User: What surface does this minibinder cover on its target, the Inhibitor I9 domain-containing protein from Rhizopus?

Target sequence: MRIYLLTAALLLLYATLVYADYKYILGLKSDATDEEYKTARKNIESMGGKVTYEFHSTMKAFAFIVPDNTIATKEQPAFVDFLEEDKTVHIYDK

Starting binder: EPHYSPEELKILLRKIFPGGDLIQYLVEKEGYYPRMIKPLLKKMKKAGYDVSIVKQFAEYLKKKKQ

Co-folded model of the target and the binder:
Amino acid sequence: MRIYLLTAALLLLYATLVYADYKYILGLKSDATDEEYKTARKNIESMGGKVTYEFHSTMKAFAFIVPDNTIATKEQPAFVDFLEEDKTVHIYDK
Amino acid sequence: EPHYSPEELKILLRKIFPGGDLIQYLVEKEGYYPRMIKPLLKKMKKAGYDVSIVKQFAEYLKKKKQ
Repeated sequence: MRIYLLTAALLLLYATLVYADYKYILGLKSDATDEEYKTARKNIESMGGKVTYEFHSTMKAFAFIVPDNTIATKEQPAFVDFLEEDKTVHIYDK
Repeated sequence: EPHYSPEELKILLRKIFPGGDLIQYLVEKEGYYPRMIKPLLKKMKKAGYDVSIVKQFAEYLKKKKQ
């Protein structure tokens, strides 16, 4: 019996879920208010996103993950400065 | 102007900027973020920071991506 065939299928499915997860950084304009910052967080969460980092010091910003790529096609509120896909280096992405 | 190795740049950036800062995120992730880098550098220059170390690290990240 080849148990590793089932394991390989699960790993392939798991790998597609990992690759399908999209990471973004949303940076706000320098004049963005604390209320606009809170609104940006809520907007991320309302689309099924999970905020992984909150940045306050040099720039108001969020790092987050989403299950799909639809945020890249949406118009952003006026208080957003940039939205950028977070393509970090990992083992097989060299 | 001094030229630093990638390892020296990481050490310097960790000393200059606190943990949880967006700069520290760049140091830890080593990803290339061209859309973020330009607004970030502009904001740092307006605030009076010497951005030469961050620029050198950004160039390292750009070359690493290639």

Reply: The 66-residue binder covers a largely hydrophobic face of the target's strands, along with neighbouring loops rich in polar groups. All structures and binding effects here are model predictions, so experiments might show something different.

User: What does Y25H do in the binder?

Reply: Its predicted effect is negative. Y25, in helix 2, rests against target I25, Y53, F55 and A63, while the mutant has no reliable placement. The smaller, more polar histidine probably covers this patch poorly.

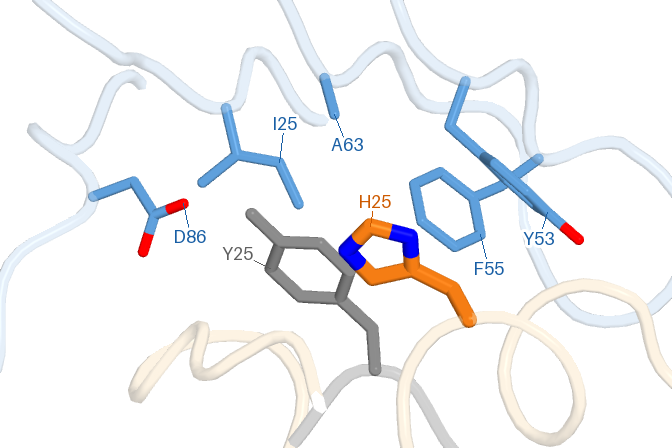
Y25H beside target I25, Y53, F55 and A63, with the old side chain gray, the new one orange and target residues blue. Dashes in these pictures mark polar contacts in a single prediction; the text follows the consensus of the predictions, so the two can differ.

User: And L40V?

Reply: It comes out behind the start in the prediction. L40, in helix 3, touches target T58. Valine may be too short to reach, though the mutant's position is too uncertain to tell.

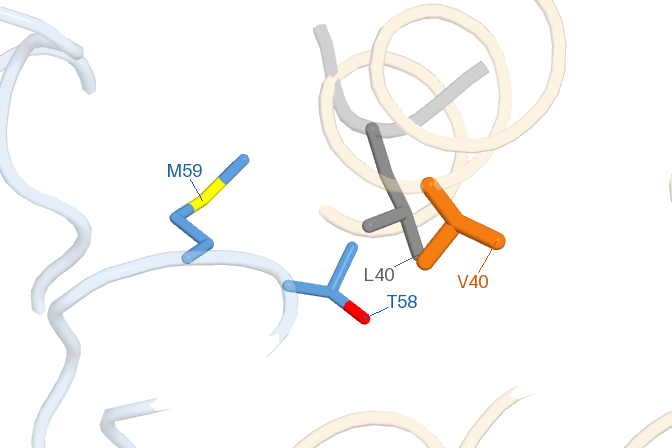
L40V overlaid on the earlier pose, near target T58 and M59.

User: What about L22V/K43N?

Reply: The modelled interface improves greatly, making this the best design so far. In helix 2, V22 retains leucine's contacts with target F55 and M59. In helix 3, N43 keeps the hydrogen bond to the target's T58 backbone but sheds lysine's packing there. Binder G19 and D21 gain contacts with target S57, and binder M36 with target M59. Shorter side chains may let the binder settle closer, but neither mutation can be credited alone.

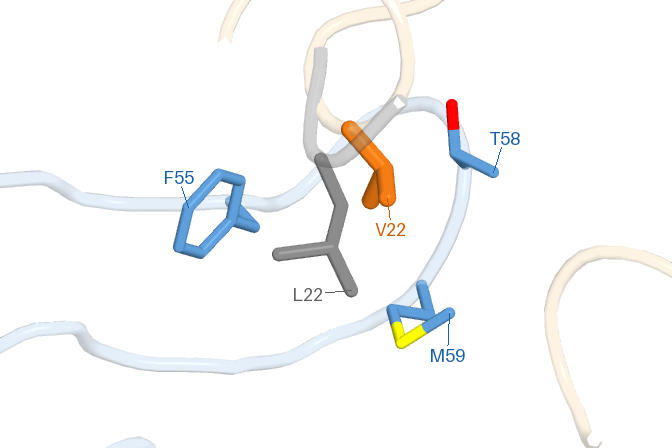
L22V with target F55, T58 and M59.

User: Building on that, what does V22F do?

Reply: It is predicted to weaken binding sharply. Phenylalanine keeps target F55 but loses M59, and binder G19 and D21 give up contacts with target S57. The bulky ring plausibly props the binder away from that loop.

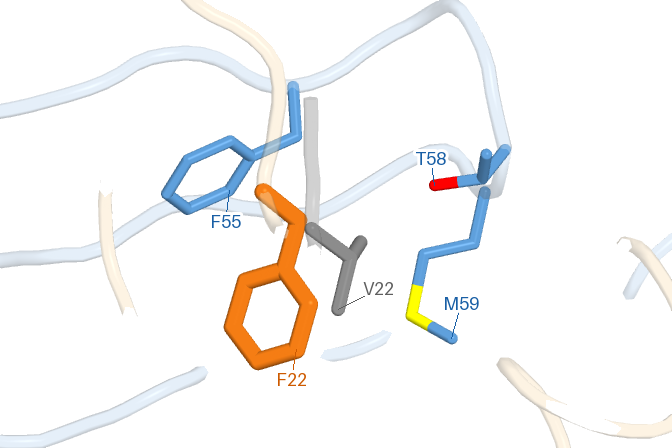
V22F with target F55, T58 and M59.

User: How does D21L/Y25W fare?

Reply: It falls far behind in the prediction, with no dependable pose. D21, in helix 2, hydrogen-bonds to the target's H56, S57 and T58, which leucine's side chain cannot do. Tryptophan may also crowd the patch that binder Y25 fills, but the two effects are inseparable here.

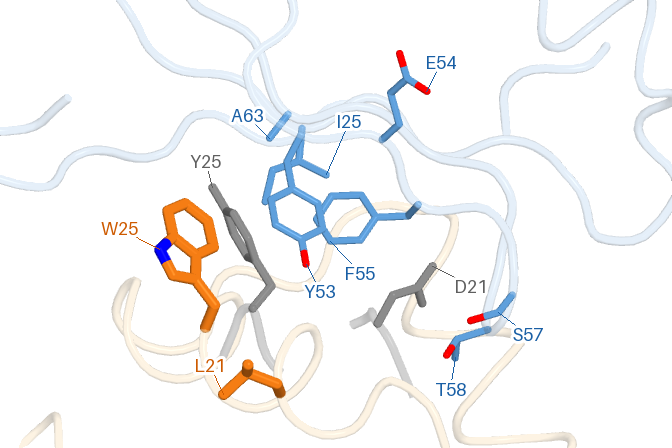
D21L/Y25W overlaid on the earlier pose, near target Y53, F55, S57 and T58.

User: What happens with P39K?

Reply: It is predicted to strengthen binding, and is carried forward. Like proline, this helix 3 lysine lies against target M59 and F82, but it adds a salt bridge to target D81 and a hydrogen bond to the target's L28 backbone. Binder R35 loses a bond to the target's L83 backbone. Lysine seems to suit the site because its hydrocarbon stem covers nonpolar residues while its charged tip reaches polar partners.

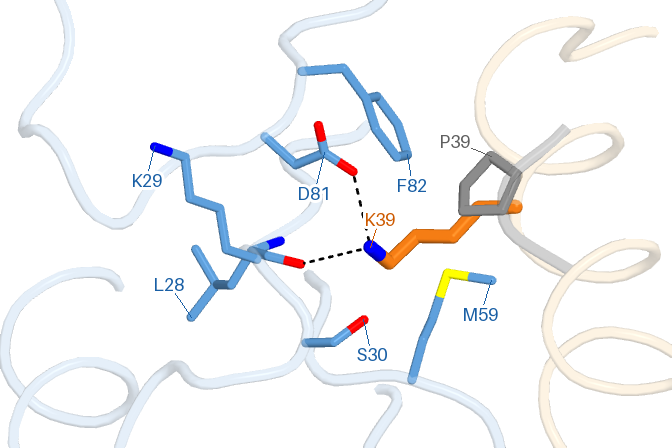
P39K with target L28, M59, D81 and F82.

User: And G20D?

Reply: The prediction is essentially unchanged, so G20 stays. This loop glycine only grazes target T58, whereas aspartate hydrogen-bonds to target S57. The bond may merely repay the cost of taking water away from the charge.

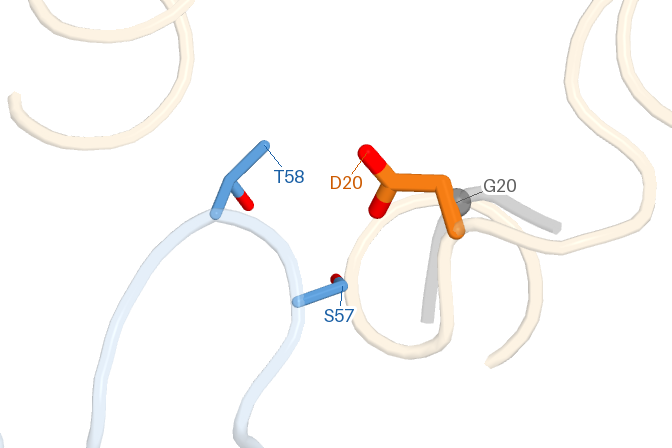
G20D with target S57 and T58.

User: What about its neighbour, G19T?

Reply: The predicted effect is neutral, and glycine remains. Both residues bond to target S57 through their backbone, so the added side chain apparently contributes little.

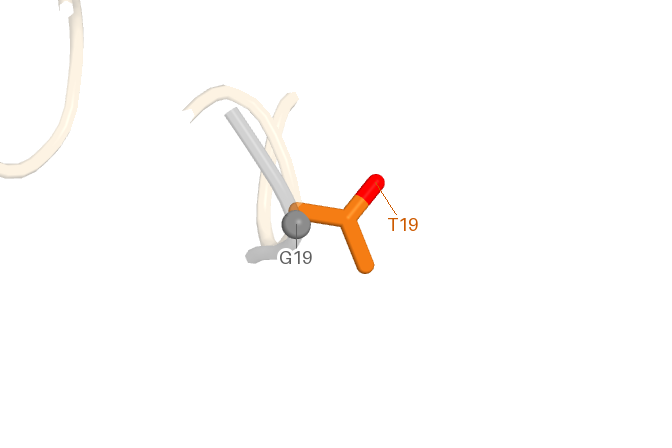
G19T, with no target residue near enough to draw.

User: What does D21V/N43Y do?

Reply: The modelled interface deteriorates badly. V21 touches target Y53 and F55 but lacks aspartate's hydrogen bonds to the adjoining loop. Y43 leans on target T58 instead of bonding to its backbone, and binder K39 loses target F82. New packing, including some by binder Y25 and Y33, apparently cannot make up for these losses.

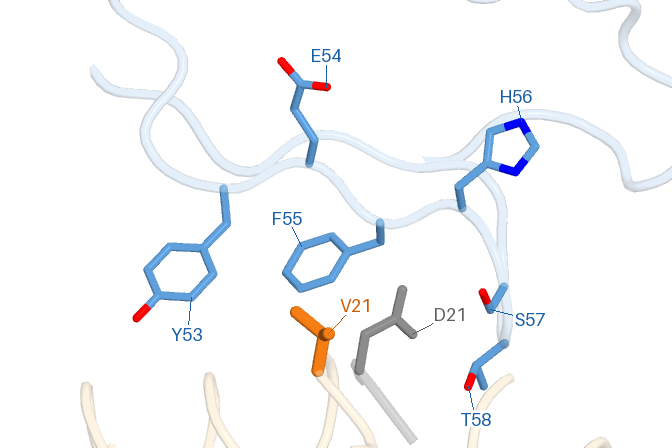
D21V with target Y53, F55, H56, S57 and T58.

User: How about K65N?

Reply: This mutant comes out ahead in the prediction and becomes the best design so far. K65, in helix 4, has no stable target contact, and asparagine only brushes target T88 and V89. Such faint contacts do not explain the gain.

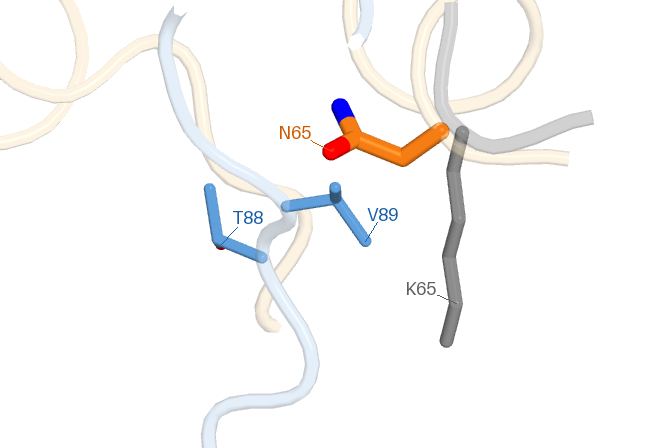
K65N with target T88 and V89.

User: And Y25K/Y32T?

Reply: The predicted effect is strongly negative, and the mutant cannot be placed reliably. Binder Y25 covers target Y53, F55 and A63, while the binder's loop residue Y32 just skims target T88. Losing the ring at 25 is the likelier cause, though this pair does not isolate it.

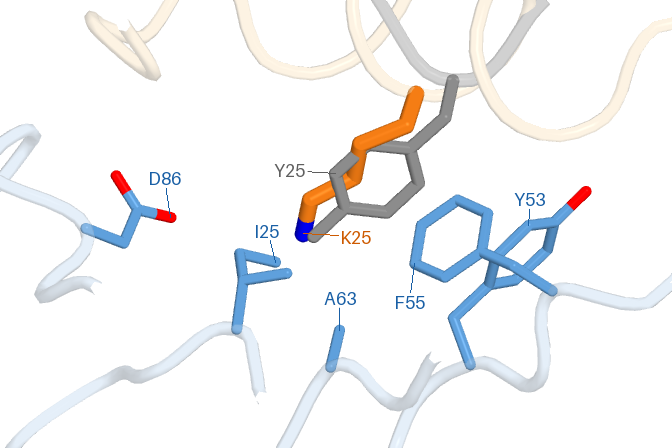
Y25K with target I25, Y53, F55 and A63.

User: What happens with Y33N/N65F?

Reply: Predicted binding weakens greatly, leaving no trustworthy pose. Binder Y33, in a loop, lies against target I25 and D86 and hydrogen-bonds to the latter, whereas binder N65 hardly meets the target. That points toward position 33, without clearing N65F.

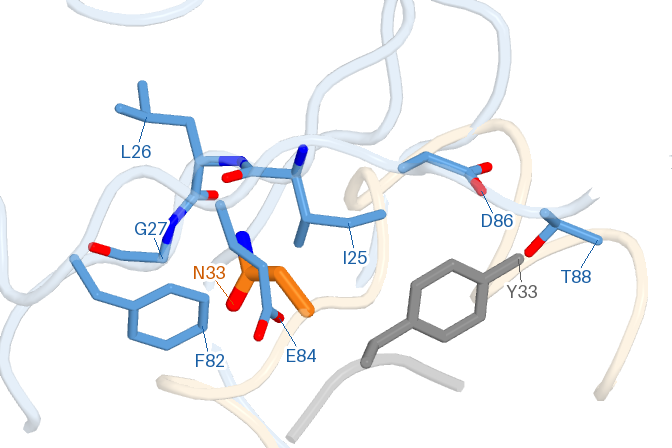
Y33N overlaid on the earlier pose, near target I25, E84 and D86.

User: How does D21H/M36R fare?

Reply: The modelled interface deteriorates severely, and the binder's placement becomes uncertain. M36, in helix 3, sits among target I25, F55, M59 and F82, a nonpolar setting unlikely to suit arginine's charge. Histidine probably also disrupts binder D21's hydrogen bonds, so either mutation could be responsible.

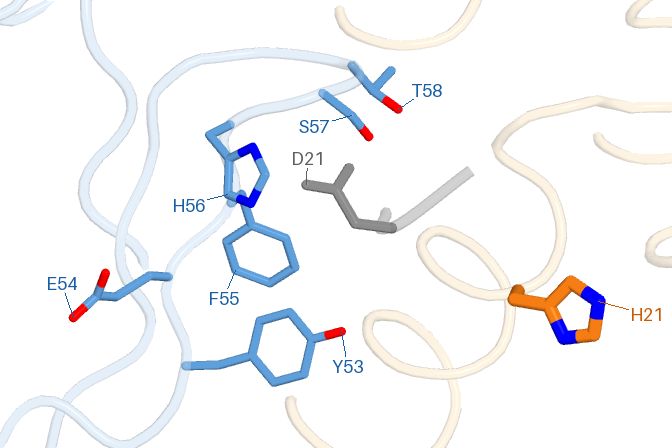
D21H overlaid on the earlier pose, near target F55, H56, S57 and T58.

User: What does R35F do?

Reply: It comes out level in the prediction, so R35 stays. Either residue, in helix 3, touches target F82 and E84 and bonds to E84 through its own backbone. The positive charge therefore seems dispensable.

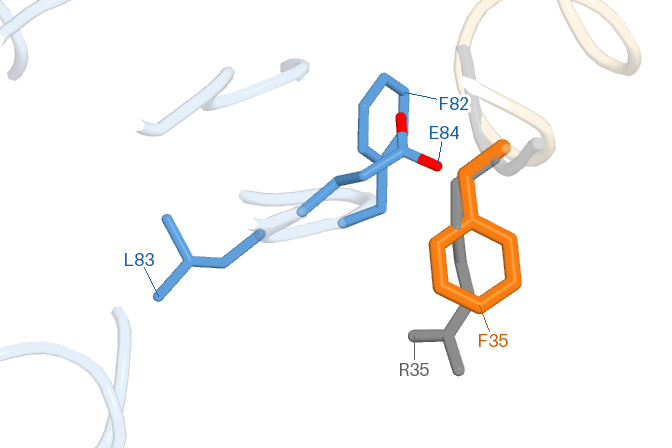
R35F with target F82, L83 and E84.

User: And G19P/E30D?

Reply: The predicted effect is negative. Proline has no backbone NH and restricts loop shape, either of which could explain the lost bond to target S57. The binder's loop residue E30 lightly touches target T88 and K94, while the shorter aspartate makes no lasting contact. Binder L40 gains contact with target T58, apparently without compensating. Neither mutation is tested alone.

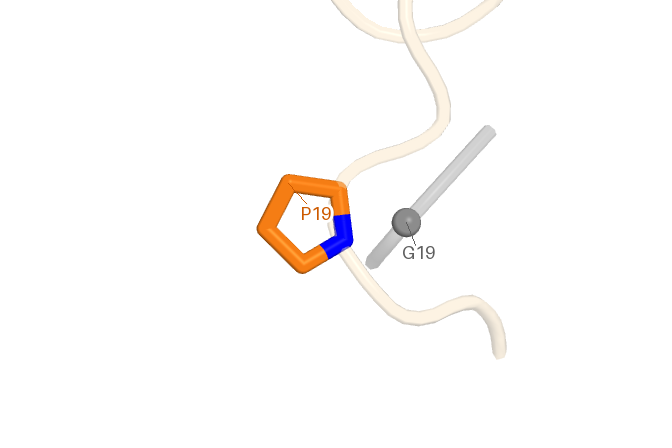
G19P, with no target residue close enough to show.

User: What about M36F?

Reply: Predicted binding is about the same, and methionine is kept. Phenylalanine meets the same target residues, I25, F55, M59 and F82, and preserves the backbone bond to target E84. This site appears to accept either large hydrophobic side chain.

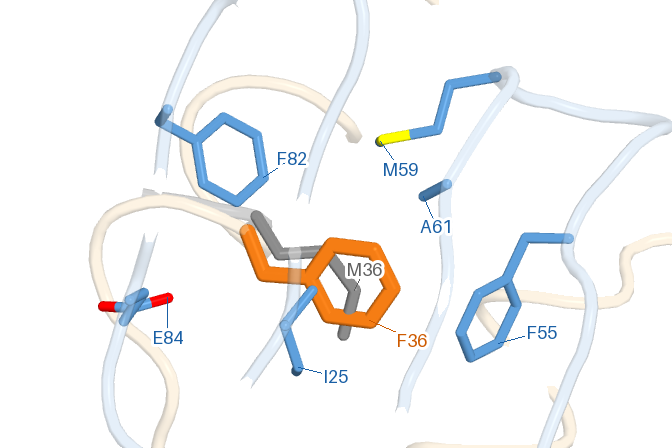
M36F with target I25, F55, M59, F82 and E84.

User: What does Y33N do by itself?

Reply: It comes out far behind in the prediction, again without a reliable pose, so it needs no help from N65F to cause a large loss. Asparagine is probably too small and polar to cover target I25 while reaching D86.

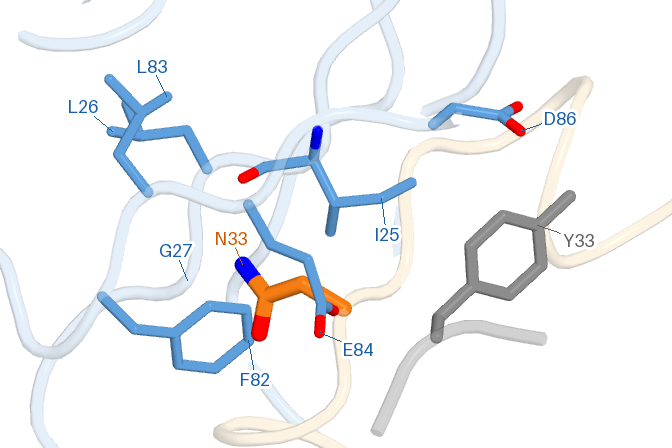
Y33N overlaid on the earlier pose, near target I25, F82, E84 and D86.

User: How about D21T?

Reply: It is predicted to weaken binding. Threonine only grazes target F55 and loses aspartate's bonds to H56, S57 and T58. Binder G19 also lets go of target S57, and binder V22 of target T58. A hydroxyl seemingly cannot replace a carboxylate that accepts several hydrogen bonds at once.

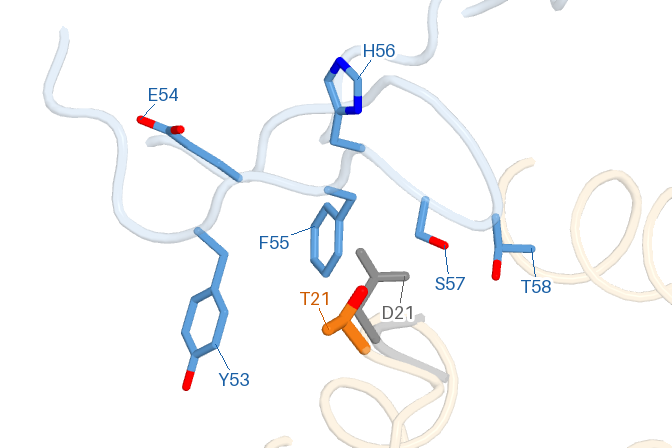
D21T with target F55, H56, S57 and T58.

User: And V22L/Y33L?

Reply: The modelled interface deteriorates. L33 lies against target I25, E84 and D86 but lacks tyrosine's hydrogen bond. L22 keeps target F55 and M59 but loses T58, and binder D21 loses bonds to target S57 and T58. New contacts from binder E28 and K29 to target Y53 suggest a shifted binder, though the two mutations' shares are unclear.

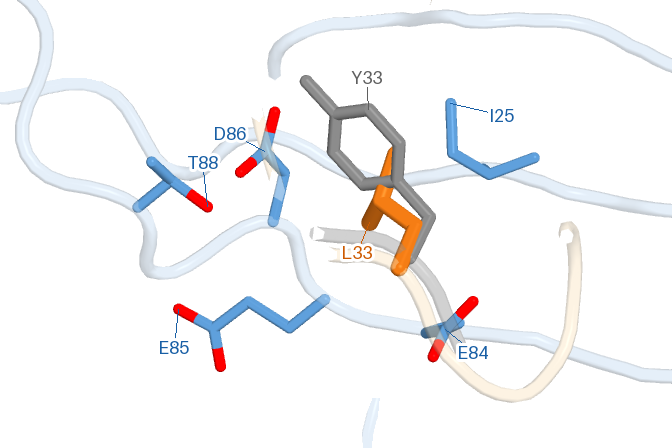
Y33L with target I25, E84 and D86.

User: Which design is best overall?

Reply: The one carrying L22V/P39K/K43N/K65N, which comes out far ahead of the start in the prediction and has a confidently modelled interface.

Final binder: EPHYSPEELKILLRKIFPGGDVIQYLVEKEGYYPRMIKKLLKNMKKAGYDVSIVKQFAEYLKKKNQ

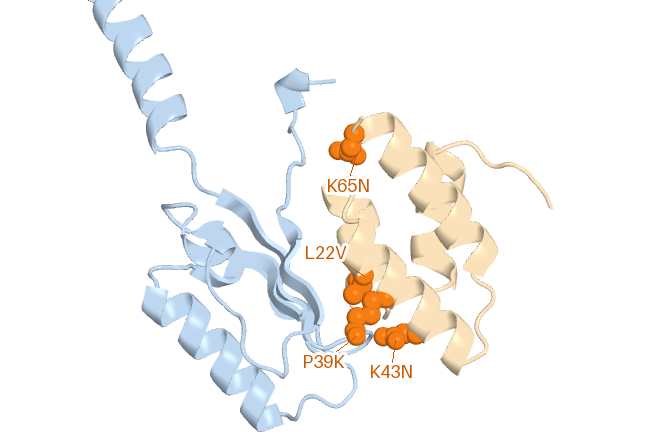
The final complex, with the target pale blue, the binder pale orange and the L22V/P39K/K43N/K65N side chains as orange spheres.

User: What does this target want from a binder?

Reply: The predictions favor hydrophobic cover of the strands, edged by hydrogen bonds. The cover comes from binder Y25 over target Y53, F55 and A63, binder Y33 spanning target I25 and D86, and methionine or phenylalanine at binder position 36.

At the target's H56 to M59 loop, they favor aspartate at binder position 21 and a backbone able to hydrogen-bond at 19, with compact V22 and N43 supported as a pair. Lysine suits 39, where it reaches target D81. Leucine is preferred to valine at 40, and asparagine to lysine at 65, the latter for unclear reasons.

G19T, G20D and R35F are tolerated. The predictions argue against replacing binder D21, Y25 or Y33 and against a bulky ring at 22. Less certainly, since each appears only in a double mutant, they also disfavor proline at 19 and arginine at 36.